Scientist: An arginine sits on a loop of our target, the manganese transport regulator from Anaerobranca, near an acidic helical surface. What happens as we vary a minibinder against this site?

Target: MEKNNFHTVRGYEVLLKNKNLLTSSMEDYLEMIYRIQKEKGLVRVKTLAEKLNVRDSSVTKMVQKLGSINLINYEKYGIVKLTEEGEQIGEYLLKRHIIVEEFLKVITNDEIKLMDVEMIEHNLDPKLLEHLNQLILFFENNPDVKERFSEFKRKNK

Starting binder: GLEEKLLAYVDALERGDAARSRGLAEEAQRDGDYRAFYVMRKIYRRMREADDPAAYLRRVRRQLQ

This is the structural model for those sequences.
Amino acid sequence: MEKNNFHTVRGYEVLLKNKNLLTSSMEDYLEMIYRIQKEKGLVRVKTLAEKLNVRDSSVTKMVQKLGSINLINYEKYGIVKLTEEGEQIGEYLLKRHIIVEEFLKVITNDEIKLMDVEMIEHNLDPKLLEHLNQLILFFENNPDVKERFSEFKRKNK
Amino acid sequence: GLEEKLLAYVDALERGDAARSRGLAEEAQRDGDYRAFYVMRKIYRRMREADDPAAYLRRVRRQLQ
Repeated sequence: MEKNNFHTVRGYEVLLKNKNLLTSSMEDYLEMIYRIQKEKGLVRVKTLAEKLNVRDSSVTKMVQKLGSINLINYEKYGIVKLTEEGEQIGEYLLKRHIIVEEFLKVITNDEIKLMDVEMIEHNLDPKLLEHLNQLILFFENNPDVKERFSEFKRKNK
Repeated sequence: GLEEKLLAYVDALERGDAARSRGLAEEAQRDGDYRAFYVMRKIYRRMREADDPAAYLRRVRRQLQ
């Protein structure tokens, strides 16, 4: 039994429970809120607006949507806190994003396009995501194999 | 299309036109254009984190063209 997958499986289960209510934009908000909460402990509407390059009112609308499905608590003074379910989804989404980005960096030799991660990440189930992560770890532990892959790509251009 | 929206966003960032870049991001969010909004967020974050934001934006423009 793999300990490193425990939180990912639970987050995916909660995501599936809410999938008819969650748009891709709502998922992106949850991921970002989780990231900020981990870094700073406190998440404010103002901070989200700054990072997204939008007005506070635009953030408030999305936060209220997330609150209506019990993934966020919107508190006084613009403070945003994830619920337990919101944290589980957010953690899964952040892990998914990191794995997809690293996978694409490996296979493109760091030449990923801006849209590539977005086009892929919202369509992966946890098993496929696990396989991608294992491939990343293999290349990290075998840099000679990674270099041979890069050479193969150059010769087959 | 998406590339035109992203080019307009990069243009606004290059000019330092904060109101225009914010308006484009807000429009993408309001319209439910998930791809545009996602990529605009990524461009904005990376620009702010870059040692040379102008060079970063030139690289982005190249990818869009």

Colleague: Every structure here is computed, and every gain, loss or tie is likewise an estimate, not a measurement.

Scientist: Round 1 makes R22Y, R41Q and Q63I in the binder. What do the original residues touch?

Colleague: Arg22, in helix 2, rests on the target's Asn53 and Val54; Arg41, in helix 3, on its Met32 and Leu52. Gln63, in helix 4, grazes target residues 112–114. Computed binding drops sharply. No reliable pose emerges, so no single substitution can be blamed.

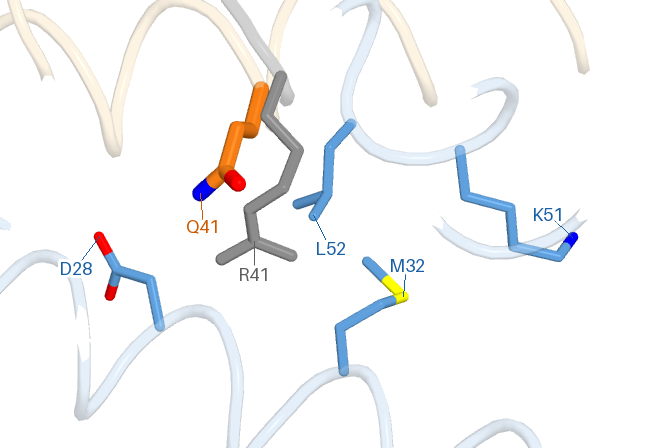
R41Q near the target's Met32 and Leu52, with the old side chain gray, the new orange and target residues blue. Throughout, dashed lines are the polar contacts of just the one model drawn; the description keeps to bonds found in a majority of the models.

Scientist: What about S21I and Q29E in round 2?

Colleague: In helix 2, Ser21 hydrogen-bonds to the target's Asn53, and Gln29 to its Tyr29 and Ser58 backbone. The variant scores far below the start. Its placement is uncertain, perhaps because both substitutions remove hydrogen-bond donors.

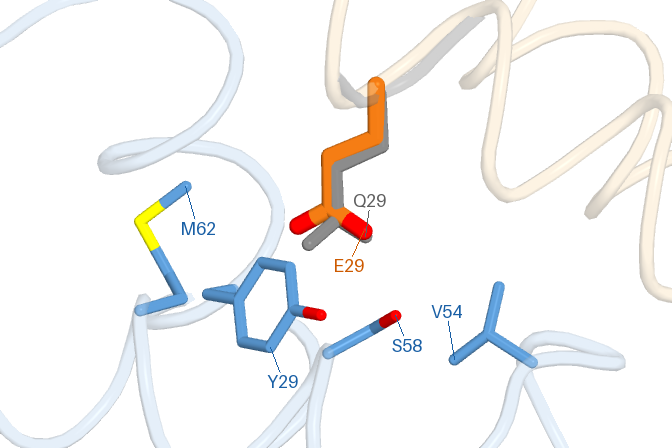
Q29E, overlaid on the earlier pose, near the target's Tyr29 and Ser58.

Scientist: Round 3 tries R35E, Y38D and V60A.

Colleague: The binder's Arg35 brushes the target's Glu118, Tyr38 contacts its His97 and Glu118, and Val60 meets its Leu114. Computed binding holds level, and the start stays. Asp38 approaches the target's acidic Asp28, Glu118 and Glu121, but a hydrogen bond to its His122 and a salt bridge from binder Lys42 to Glu118 may offset the repulsion.

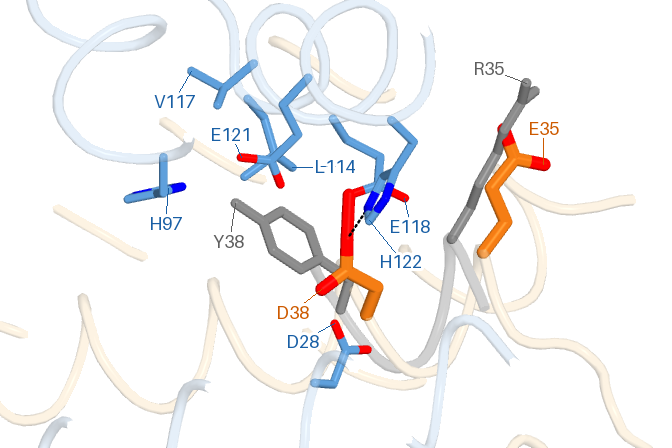
Y38D and R35E near the target's Asp28, Glu118 and His122.

Scientist: And Y34V with Y44V in round 4?

Colleague: Both lie in helix 3, Tyr34 against the target's Ser24, Tyr44 against its Lys51 and Asn53. This pair scores below the start. The valines keep Ser24 and Asn53 but miss Lys51, possibly covering too little surface.

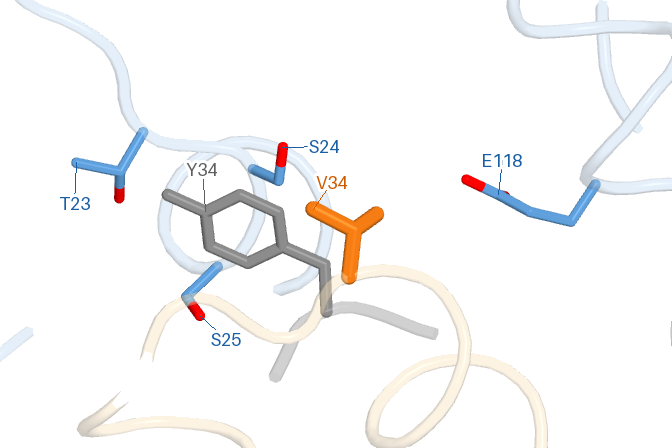
Y34V near the target's Ser24 and Ser25.

Scientist: Round 5 pairs R41S with R46M.

Colleague: Arg41 lies against the target's Met32 and Leu52, while Arg46 forms a salt bridge with its Glu101. Computed binding goes up, making this the best design so far. Ser41 keeps only Leu52, Met46 has no stable partner, and binder Arg35 gains the target's Met119. These contacts hardly explain the rise.

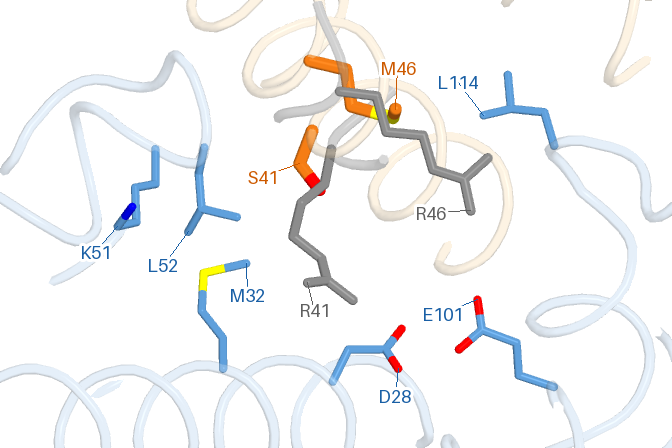
R41S and R46M near the target's Met32, Leu52 and Glu101.

Scientist: With those carried forward, how do Y9D, E26D and Y44D fare in round 6?

Colleague: Tyr9, in helix 1, and Tyr44 both meet the target's Asn53. Glu26, in helix 2, touches its Val54 and holds that loop arginine, Arg55, by a salt bridge and a backbone hydrogen bond. Computed binding falls steeply, with no dependable pose. Stripping two rings from around Asn53 may contribute.

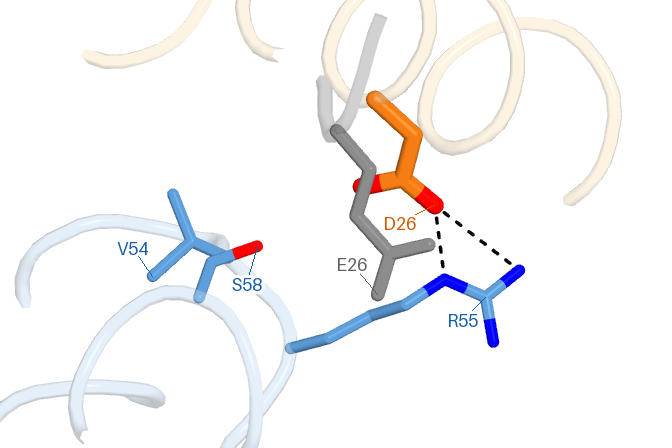
E26D near the target's Val54, Arg55 and Ser58.

Scientist: Round 7 brings E3K, E26R and K42F.

Colleague: Glu3 skims the target's Met115, Glu26 pairs with its Arg55, and Lys42 leans on its Leu114. The result scores far below the best design so far. Its pose is unresolved, though an arginine facing Arg55 would plausibly be repelled.

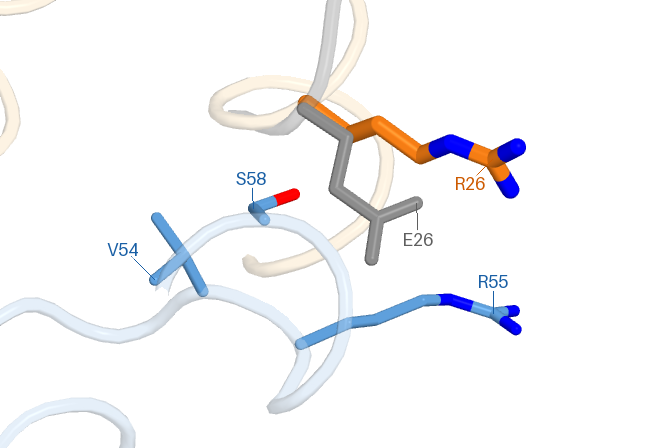
E26R near the target's Val54 and Arg55.

Scientist: What of Y9N, E26Y and Y38D in round 8?

Colleague: Tyr9 bonds to the target's Asn53, Glu26 to its Arg55, and Tyr38 now rests on its Asp28 and Glu118. Computed binding goes down heavily. No trustworthy pose results; one suspect is tyrosine's inability to preserve the Arg55 salt bridge.

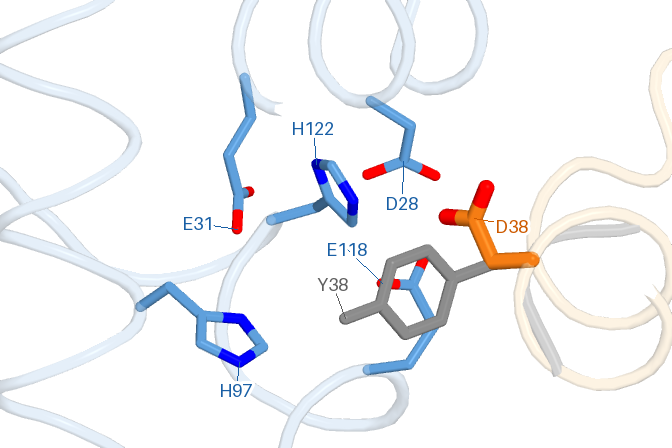
Y38D, overlaid on the earlier pose, near the target's Asp28 and Glu118.

Scientist: Round 9 combines E26D and K42R.

Colleague: Glu26 holds the target's Val54 and Arg55, and Lys42 its Leu114. The combination scores below the best design so far. Asp26 keeps those contacts and adds a hydrogen bond to the target's Ser58, but Arg42 leaves Leu114 and only grazes its His97 and Glu101. Binder Phe37 also loses the target's Leu52, so looser helix 3 packing may be responsible.

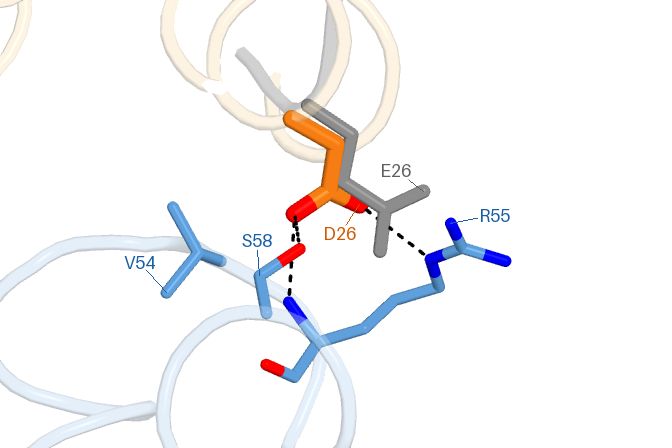
E26D near the target's Arg55 and Ser58.

Scientist: And F37I with R48M in round 10?

Colleague: Phe37 sits against the target's Tyr29, Leu52 and Val54, and Arg48 hydrogen-bonds to its Glu50 backbone. Computed binding goes down. Ile37 scarcely reaches Leu52 and Met48 holds nothing steadily. Isoleucine probably cannot span this hydrophobic patch as a ring does, though either substitution could matter.

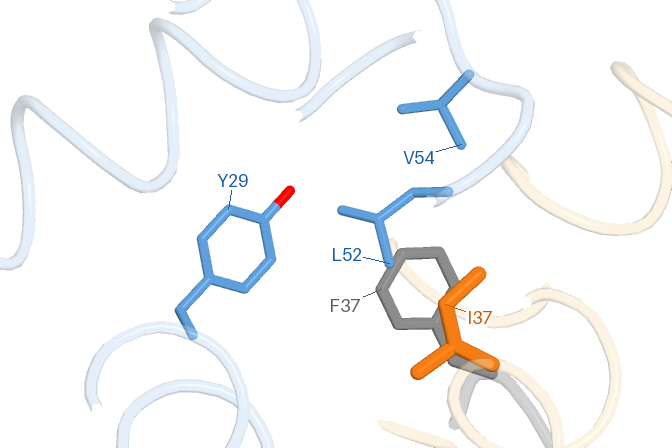
F37I near the target's Tyr29, Leu52 and Val54.

Scientist: Round 11 takes Y34D and K42R.

Colleague: Tyr34 now covers the target's Ser24, Ser25, Glu118 and His122, while Lys42 touches its Leu114. Computed binding is essentially unchanged, so neither is kept. Asp34 hydrogen-bonds to Ser25, and Arg42 forms a salt bridge with the target's Glu31, although near the target's Arg35. Polar gains may balance lost packing.

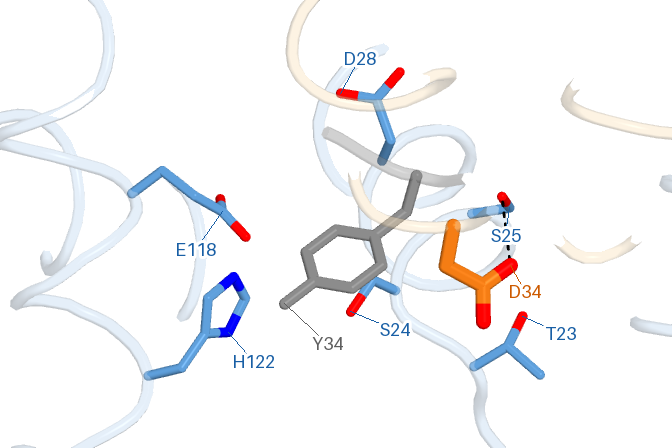
Y34D near the target's Thr23, Ser24 and Ser25.

Scientist: How about Y34S and I43K in round 12?

Colleague: Tyr34 has those same four partners, and Ile43 lies on the target's Leu114. This one scores below the best design so far. Ser34 retains only Ser24, without aspartate's bond to Ser25. Lys43 still reaches Leu114, but its charge may suit that greasy surface poorly.

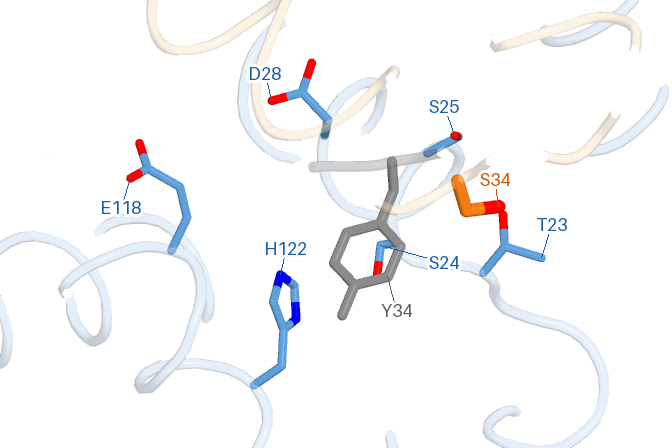
Y34S near the target's Ser24 and Ser25.

Scientist: Round 13 makes F37R and V39T.

Colleague: Phe37 covers the target's Tyr29, Leu52 and Val54, and Val39 its Leu114 and Met115. Computed binding plunges. Arg37 gains a salt bridge to the target's Asp28 and a bond to the Leu52 backbone, yet gives up Tyr29 and Val54, while Thr39 loses Met115. Polar groups seem poor replacements on these hydrophobic patches.

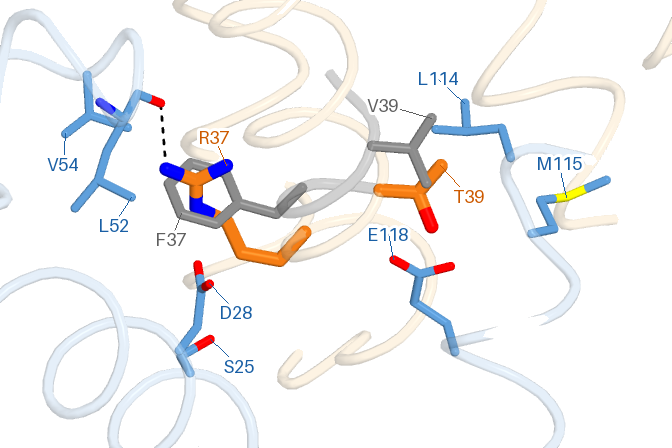
F37R and V39T near the target's Asp28, Leu52 and Leu114.

Scientist: Round 14 joins E26D, Y34D and K42R.

Colleague: Glu26 engages the target's Arg55, Tyr34 the patch around its Ser24, and Lys42 its Leu114. Together the substitutions score above the best design so far, and all three carry forward. Asp26 keeps Arg55 and adds the target's Ser58, Asp34 bonds to its Ser25, and Arg42 pairs with its Glu31 while retaining Leu114. Neither pair in rounds 9 and 11 helps, so the benefit appears to depend on the combination.

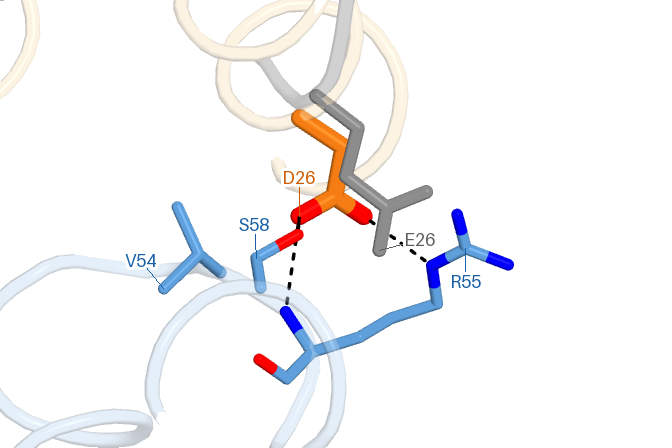
E26D near the target's Val54, Arg55 and Ser58.

Scientist: From there, round 15 tries S21L, D34K and F37W.

Colleague: Ser21 bonds to the target's Asn53 and Asp34 to its Ser25, while Phe37 touches its Ser25, Tyr29 and Val54. Computed binding goes far down. No convincing pose forms; lost hydrogen bonds or tryptophan's bulk could be the cause.

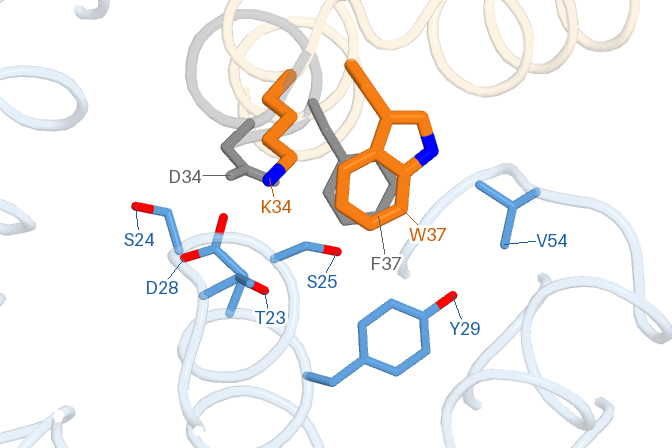
F37W and D34K near the target's Ser25, Tyr29 and Val54.

Scientist: And V39I with R48K in round 16?

Colleague: Val39 contacts the target's Leu114 and Met115, and Arg48 now just brushes its Glu50. The variant scores about level and is not kept. Ile39 preserves both contacts and adds the target's Glu118, while Lys48 has no lasting partner. These conservative substitutions apparently disturb little.

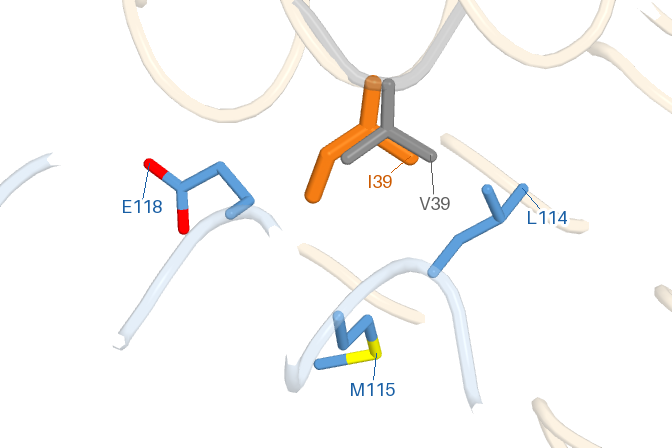
V39I near the target's Leu114, Met115 and Glu118.

Scientist: Which design is best overall?

Colleague: The one from round 14, carrying E26D, Y34D, R41S, K42R and R46M. It scores far above the start, with a confidently predicted interface.

Final binder: GLEEKLLAYVDALERGDAARSRGLADEAQRDGDDRAFYVMSRIYRMMREADDPAAYLRRVRRQLQ

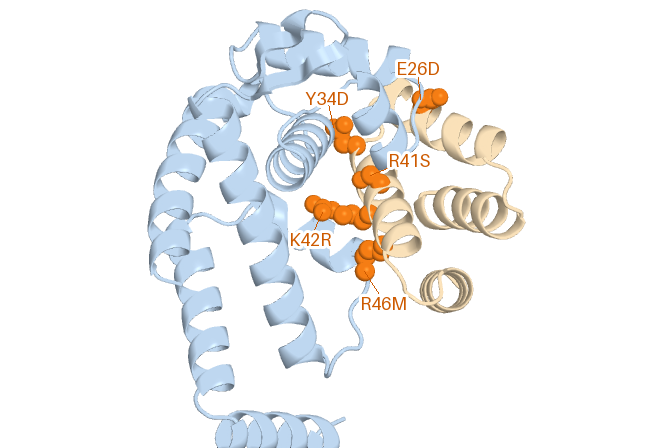
The final complex, target pale blue and binder pale orange, with side chains that differ from the start as orange spheres.

Scientist: So what does this target want from a binder?

Colleague: The predictions favor an acid at binder position 26 facing the target's Arg55, hydrogen-bond donors at 21 and 29 for its Asn53 and Tyr29, and tyrosines at 9 and 44 beside Asn53. On helix 3, they favor phenylalanine at 37 over the target's Tyr29 and Val54, and valine or isoleucine at 39 on its Leu114 and Met115. Asp34 for the target's Ser25 and Arg42 for its Glu31 are favored together with Asp26, in a design already carrying Ser41 and Met46.

Since substitutions always come in groups, these preferences are inferences. The predictions argue against removing the acid at 26, putting bulky hydrophobic residues at 21, and placing polar side chains at 37 and 39, even when a new salt bridge is on offer.